An antibody against tyrosyl-tRNA synthetase, replacement by replacement

Our starting design is an antibody Fv that sits against tyrosyl-tRNA synthetase from Pseudomonadota, its two chains covering different patches.

The target: MKILLAKEIIARFHTEADADAAEQEFINRFQKGAMPEEMPEFTFEAGIAITNLLKDAGLVNSTSDAMRMIRQGAVKQDGEKVEDTKLVPAAGTAVYQVGKRKFARVTIS

The starting design: VH: EVQLVESGGGLVQPGGSLRLSCAASGFTLGIYEIHWVRQAPGKGLEWVASILSYKGSTSYADSVKGRFTISADTSKNTAYLQMNSLRAEDTAVYYCARERYDFRTLRRTGFFQYWGQGTLVTVSS VL: DIQMTQSPSSLSASVGDRVTITCRASQSILNYLAWYQQKPGSAPSLLIYSASSLQSGVPSRFSGSRSGTDFTLTISSLQPEDFATYYCQQSFLDDGGTFGQGTKVEIK

Predicted structure:
């Protein structure tokens, strides 16, 4: 259920008008002195495999790409390289990264 | 209208210093990552440095690390590149660029959506 | 480090020709690739981002595609204003990304 909330927020800003509105919302928070959130957040049930986690968190477009990214050393969990394409992450919260620029905070419950 | 205007280029001897300015208009500089990208005469493009002011984060290419310092003054909506210990290989047109940011997905893209017209730095012995 | 190999380094073409420029990444960069156009004496301008998305205001004769680590910029019918140098750029693994060496498109 919590995964739906994060995806709902992203889905609300699909069009060019939505992109402009999202930018203006960010500017408004910045001008009020609030530091905006920098990465999307997701919650998944225990048992999700790393490749599905990376896809469902929007870090890759397919599980095949997830496997490829892990094999080339481009995936990190809390800053540590993920080497096992069959990893099933433990319960808890961690930051996942693909490449230099894609991050997601993921909670497994 | 988004604009970036570079200034401060010129002729300098090796070992010298220059400070480049990138004056921004039409957007809030502090929430966008601002980059310097250079182009040696007749050559391709090379990334130099970046700053994201609201987070206080900076990054540098290895070729300039320790010699160049990027900074910003959000009250003037201007970014700067302080260039010290200049070398002949630093001769280039220096462009200021704004990174495209996806506010809908909170994803940084690393793509340069807007560019200034550049300022020439010549380092000549 | 990711190497971006752009080809050809130059080409000659006539107005109306279909032009194809390729860029190959040394490893997978997903769709983290942009194409830029640079006219003599001017700054680069963004044409294509995320491999295939057309930047606002760019004519529809420009398109981008990806096959694995091979990326293609296509100009479907070359116009006089399209004679320029084109650069690809990956933004996947480093802070500022890596540019290809450029492709100069000249009038025949």
């Amino acid at each position: 259920m919590k995964i739906l909330l994060a995806k709902e927020i992203i889905a609300r800003f699909h069009t060019e008008a939505d992109a402009d509105a999202a930018e203006q919302e960010f500017i408004n928070r910045f001008q009020k002195g609030a530091m905006p959130e920098e990465m999307p957040e997701f919650t998944f049930e225990a048992g999700i495999a790393i490749t599905n986690l990376l896809k469902d968190a929007g870090l890759v477009n397919s599980t095949s790409d997830a496997m490829r990214m892990i094999r080339q050393g481009a995936v990190k969990q809390d800053g540590e390289k993920v080497e096992d394409t069959k990893l099933v992450p433990a319960a808890g919260t961690a930051v996942y990264q693909v490449g230099k620029r894609k991050f997601a905070r993921v909670t497994i419950s | 209208e988004v604009q970036l205007v570079e200034s401060g280029g010129g002729l300098v001897q090796p070992g010298g210093s220059l400070r480049l300015s990138c004056a921004a208009s039409g957007f809030t500089l502090g929430i966008y990552e601002i980059h310097w990208v250079r182009q040696a005469p007749g050559k391709g493009l090379e990334w130099v440095a970046s700053i994201l002011s609201y987070k206080g984060s900076t990054s540098y290419a290895d070729s300039v690390k320790g010699r160049f310092t990027i900074s910003a003054d959000t009250s003037k909506n201007t970014a700067y590149l302080q260039m010290n210990s200049l070398r002949a290989e630093d001769t280039a047109v220096y462009y200021c660029a704004r990174e495209r940011y996806d506010f809908r997905t909170l994803r940084r893209t690393g793509f340069f959506q807007y560019w200034g017209q550049g300022t020439l730095v010549t380092v000549s012995s | 480090d990711i190497q971006m190999t752009q080809s050809p380094s130059s080409l000659s073409a006539s107005v109306g020709d279909r032009v194809t420029i390729t860029c190959r990444a040394s490893q997978s960069i997903l769709n983290y690739l942009a194409w830029y156009q640079q006219k003599p004496g001017s700054a680069p301008s963004l044409l294509i981002y995320s491999a295939s998305s057309l930047q606002s205001g760019v004519p529809s004769r420009f398109s981008g595609s990806r096959s694995g680590t091979d990326f293609t910029l296509t100009i479907s019918s070359l116009q006089p204003e399209d004679f320029a140098t084109y650069y690809c750029q990956q933004s996947f693994l480093d802070d500022g990304g890596t540019f290809g060496q450029g492709t100069k498109v000249e009038i025949k």

All structures here are predicted, and every outcome is computed from them rather than measured. Numbering runs sequentially along each chain, and residues without a heavy-chain or light-chain label belong to the target.

The heavy chain lies along a helix bearing Glu23, Phe26 and Phe30. The light chain reaches Met69 and Gln72, and the loop around Lys100 and Arg101.

The first trial changes heavy-chain lysine 55 to arginine and phenylalanine 103 to leucine, and ranks far worse than the start. The lysine forms a salt bridge with Glu38, while the phenylalanine rests against Ala22, Glu23 and Phe26. The variant cannot be placed reliably. Since arginine keeps the charge, the missing ring is a tempting explanation, but either replacement could be responsible.

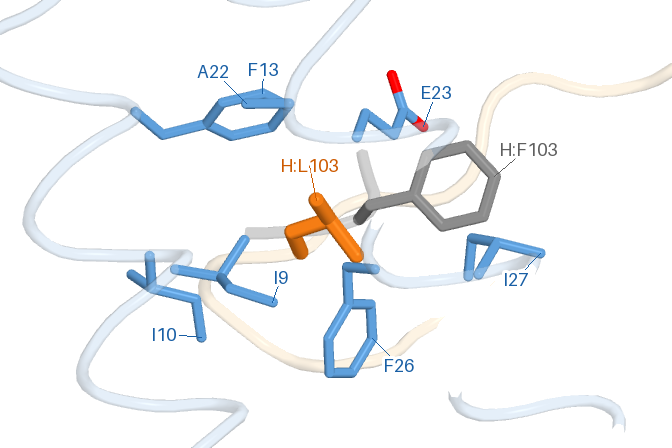
Heavy-chain phenylalanine 103 to leucine near Ala22, Glu23 and Phe26, with the old side chain gray, the new one orange and target residues blue. Here and below, any dashes link polar atoms that lie close in one sampled model; a bond that most other predictions lack is treated as absent in the text.

Next come heavy-chain tyrosine 32 to leucine and glycine 110 to arginine, together expected to reduce affinity sharply. Leucine cannot make the tyrosine's hydrogen bond to Glu23, and arginine adds bulk and like charge where glycine grazes Arg101. With no dependable pose, both explanations remain inferences.

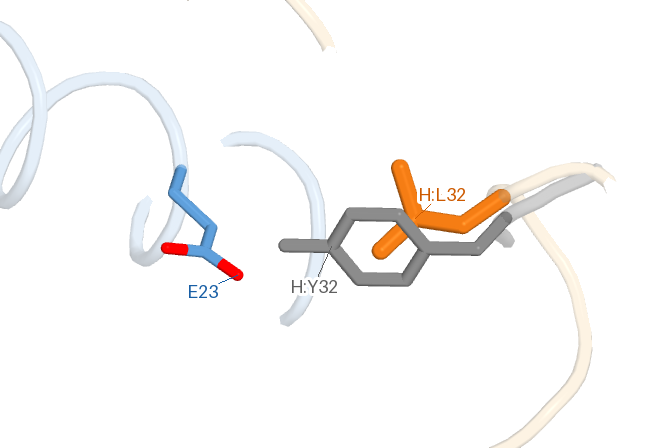
Heavy-chain tyrosine 32 to leucine beside Glu23, with the variant laid onto the earlier pose.

In the third trial, light-chain leucine 93 to tryptophan is predicted to be harmless, but no improvement. The larger ring trades Gly99 for Gln72 and Ala74. Elsewhere, heavy-chain Glu99 gains a salt bridge with Arg101, while heavy-chain Arg107 loses its hold on Pro40, Ala57 and Phe103 and approaches positive Lys102. Gains and losses may cancel, and we keep the start.

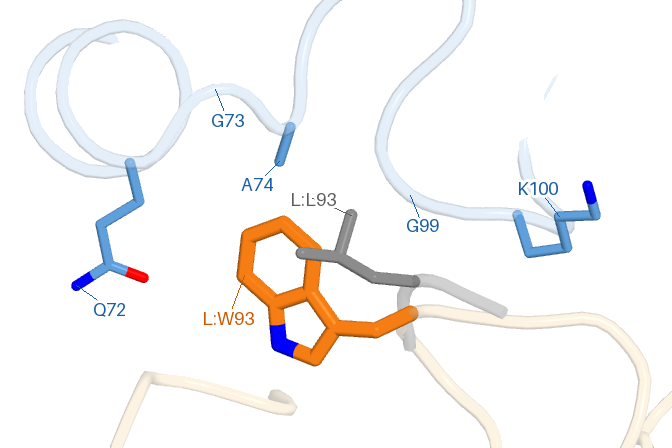
Light-chain leucine 93 to tryptophan among Gln72, Ala74 and Gly99.

Changing heavy-chain arginine 104 to glutamine with light-chain leucine 30 to lysine is expected to hurt badly. The arginine lies against Phe13, Asp18 and Ala19, and the leucine against Asp65 and Met69. Lysine might suit the aspartate but not the greasy methionine, though the uncertain pose leaves the cause open.

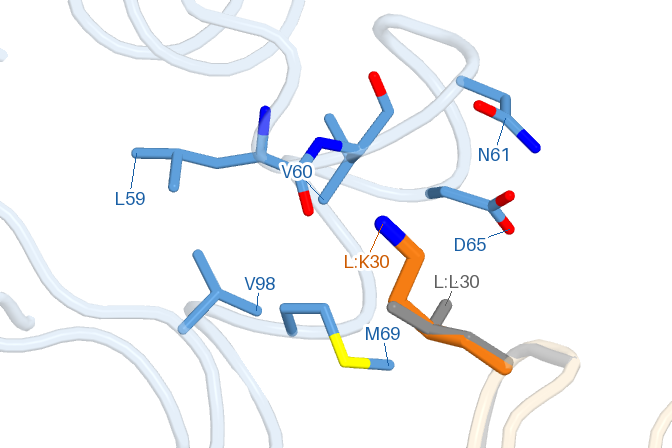
Light-chain leucine 30 to lysine near Asp65 and Met69, with the variant laid onto the earlier pose.

The fifth trial, heavy-chain isoleucine 31 to phenylalanine and tyrosine 54 to histidine, ranks worse. Both original residues touch Phe26 and Phe30, so this hydrophobic patch now faces one bulkier side chain and one more polar. The model finds no convincing arrangement.

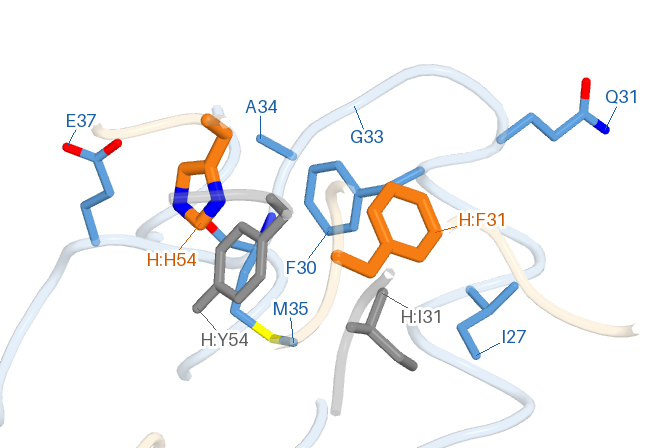
Heavy-chain isoleucine 31 to phenylalanine and tyrosine 54 to histidine around Ile27, Phe30 and Met35.

Heavy-chain tyrosine 101 to arginine, paired with leucine 106 to proline, is predicted to be harmful. The tyrosine only brushes Phe26 and Glu38, and the leucine leans on Met39. Proline may distort the loop, but the pose is too uncertain to tell.

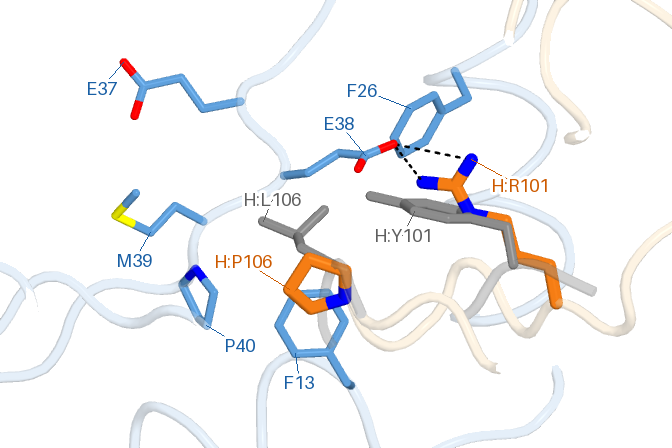
Heavy-chain tyrosine 101 to arginine and leucine 106 to proline near Phe26, Glu38 and Met39.

Heavy-chain isoleucine 31 to tyrosine, on its own, is expected to reduce affinity. Isoleucine nestles against Phe26, Ile27 and Phe30, whereas the variant has no trustworthy pose. Together with the phenylalanine trial, this suggests there is little room for an aromatic ring.

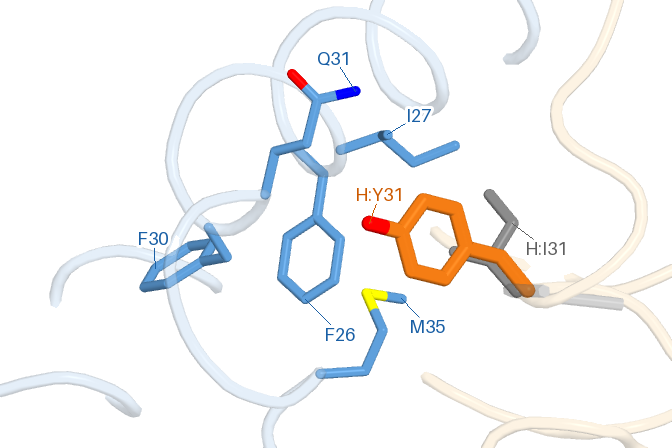
Heavy-chain isoleucine 31 to tyrosine beside Phe26, Ile27 and Phe30.

The eighth trial takes heavy-chain arginine 107 to tryptophan and light-chain aspartate 94 to asparagine, and is expected to enhance affinity greatly. Tryptophan gives up arginine's hydrogen bond to the Ala57 backbone, but keeps the one to the Phe103 backbone and the contact with Pro40. It also spreads across Leu59, Arg101, Lys102 and Phe103. A broad, neutral ring plausibly suits this hydrophobic site with its positive rim.

The asparagine loses a backbone hydrogen bond to Arg101, while heavy-chain Glu33 gains a salt bridge there. We cannot divide the credit, and both replacements enter the running best.

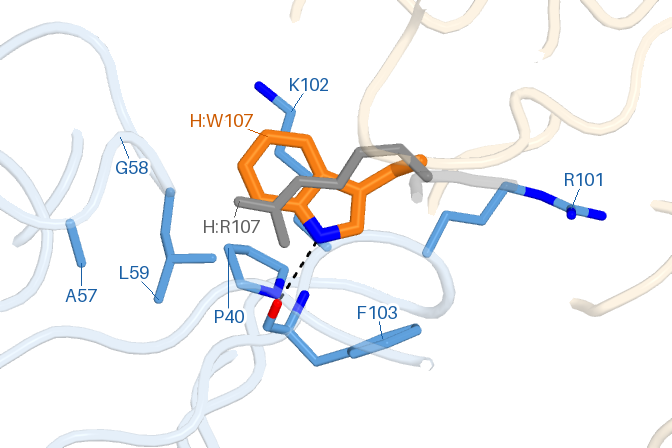
Heavy-chain arginine 107 to tryptophan among Pro40, Leu59, Arg101, Lys102 and Phe103.

On this background, heavy-chain glycine 30 to arginine with light-chain leucine 93 to tryptophan ranks far worse. Arginine makes fuller contact with Phe30, and tryptophan again finds Gln72 and Ala74. However, heavy-chain Tyr54 leaves Phe26, and heavy-chain Glu33 loses its salt bridge. The tryptophan was neutral earlier, so suspicion falls on replacing the flexible glycine, without proof.

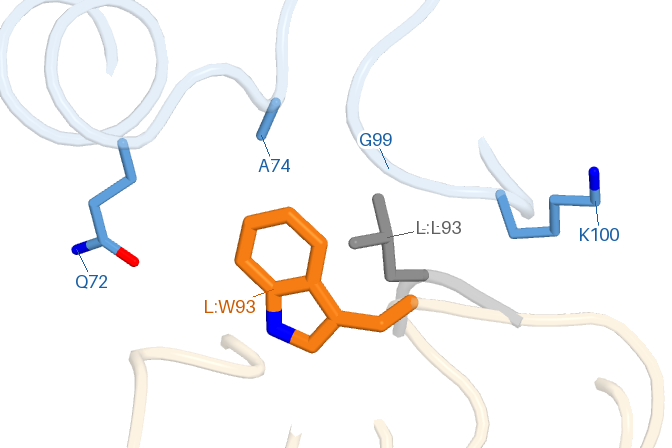
Light-chain leucine 93 to tryptophan near Gln72, Ala74 and Lys100.

Light-chain serine 28 to proline is expected to hurt. Proline retains the contact with Arg68 and the backbone hydrogen bond to Gln72, and even presses against Gln72. The losses are distant: heavy-chain Trp107 slips off Phe103, and heavy-chain Thr109 loses a backbone hydrogen bond to Arg101. Perhaps a stiffer loop shifts the whole fit.

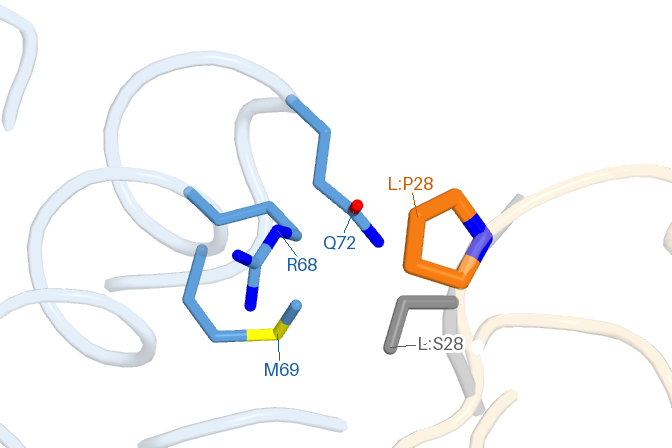
Light-chain serine 28 to proline beside Arg68, Met69 and Gln72.

The eleventh trial combines light-chain tyrosine 32 to aspartate with leucine 93 to tryptophan, and is predicted to be helpful. Where tyrosine lay against Arg101 and Lys102, aspartate forms a salt bridge with Lys102. Tryptophan reaches Gln72 and Ala74, where leucine only skimmed Gly99 and Lys100. The new charge pair may matter most, but it is never tested alone. Both replacements go forward, despite the loss of heavy-chain Glu33's salt bridge.

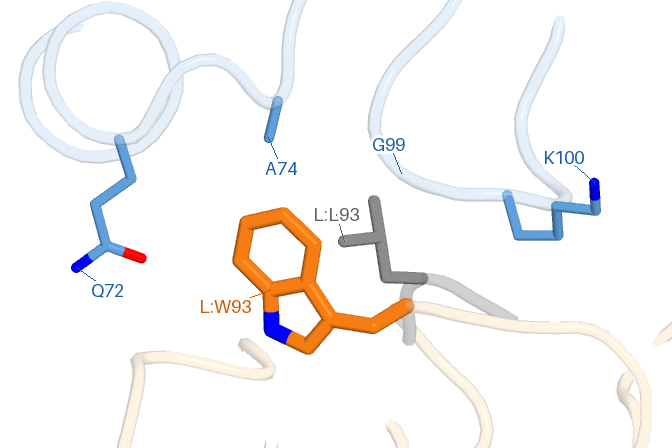
Light-chain leucine 93 to tryptophan with Gln72, Ala74, Gly99 and Lys100.

Heavy-chain arginine 98 to leucine and arginine 104 to lysine leave the ranking essentially unchanged. Position 98 has no lasting target contact either way, and the lysine lets go of Phe13 and Ala19. Those contacts seem dispensable here, and the running best stands.

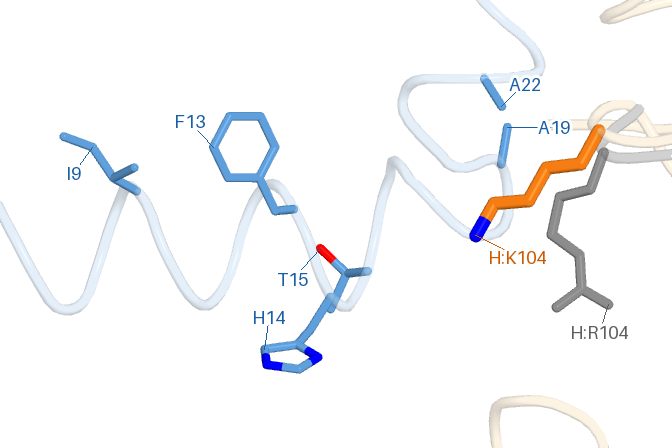
Heavy-chain arginine 104 to lysine near Phe13 and Ala19.

With heavy-chain threonine 28 to leucine and glutamate 33 to valine, the design ranks worse. Leucine reaches Gln31, where threonine brushed Phe30, and valine loses glutamate's slight contact with Arg101. Removing a negative charge near that arginine may be the cost, though the replacements are not separated.

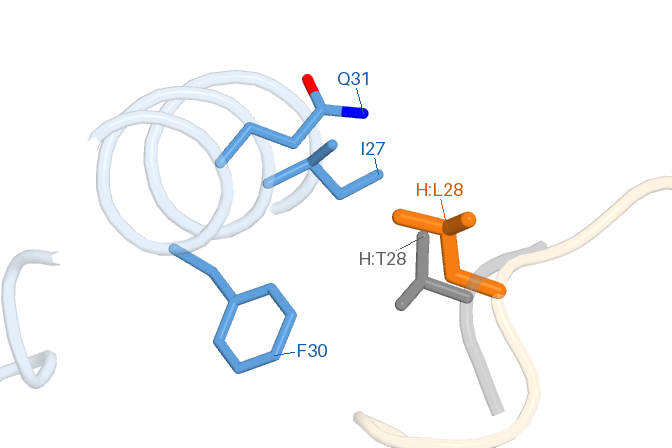
Heavy-chain threonine 28 to leucine near Ile27, Phe30 and Gln31.

Light-chain asparagine 31 to aspartate is expected to help, and is kept. Both side chains merely graze Asn61, so local contacts do not explain the gain. Elsewhere, heavy-chain Glu33 recovers its salt bridge with Arg101, and heavy-chain Thr28 returns to Ile27. Extra negative charge may suit this basic part of the target.

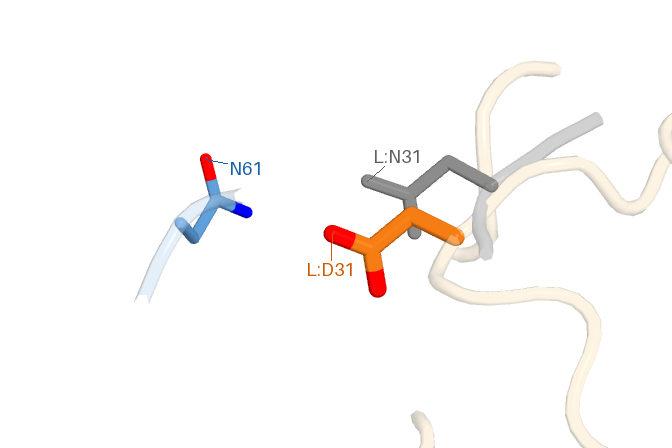
Light-chain asparagine 31 to aspartate beside Asn61.

That gives the best design overall, which ranks far better than the start and has a confidently predicted interface. It carries heavy-chain Trp107 and light-chain Asp31, Asp32, Trp93 and Asn94.

The final design: VH: EVQLVESGGGLVQPGGSLRLSCAASGFTLGIYEIHWVRQAPGKGLEWVASILSYKGSTSYADSVKGRFTISADTSKNTAYLQMNSLRAEDTAVYYCARERYDFRTLWRTGFFQYWGQGTLVTVSS VL: DIQMTQSPSSLSASVGDRVTITCRASQSILDDLAWYQQKPGSAPSLLIYSASSLQSGVPSRFSGSRSGTDFTLTISSLQPEDFATYYCQQSFWNDGGTFGQGTKVEIK

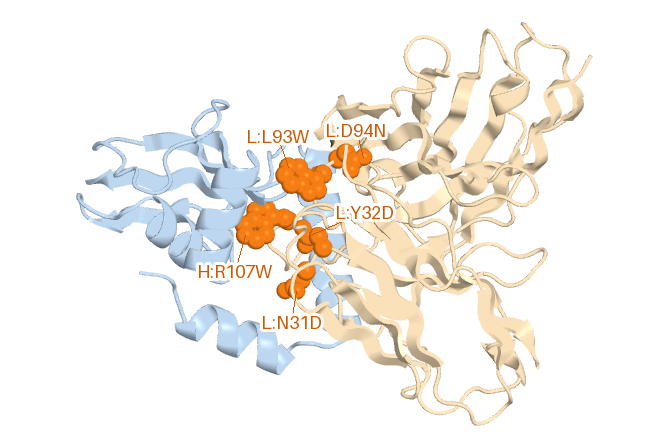
The final complex, with the target pale blue, the binder pale orange and side chains that differ from the start as orange spheres.

So what does this target want? Along the helix from Ala22 to Phe30, the predictions favor compact isoleucine at heavy-chain 31, aromatics at heavy-chain 54 and 103, and heavy-chain Tyr32 hydrogen bonding to Glu23. They favor a large neutral ring at heavy-chain 107, against Pro40, Leu59 and Phe103, and hydrophobic light-chain Leu30 and Phe92 around Met69. Lys100, Arg101 and Lys102 are best met by acidic partners: light-chain Asp95, heavy-chain Glu33 and light-chain Asp32, respectively, with a further aspartate at light-chain 31.

The predictions argue against aromatics at heavy-chain 31 and proline at light-chain 28. Less certainly, because the evidence comes from paired replacements, they discourage arginine in place of the heavy-chain glycines at 30 and 110, and proline at heavy-chain 106.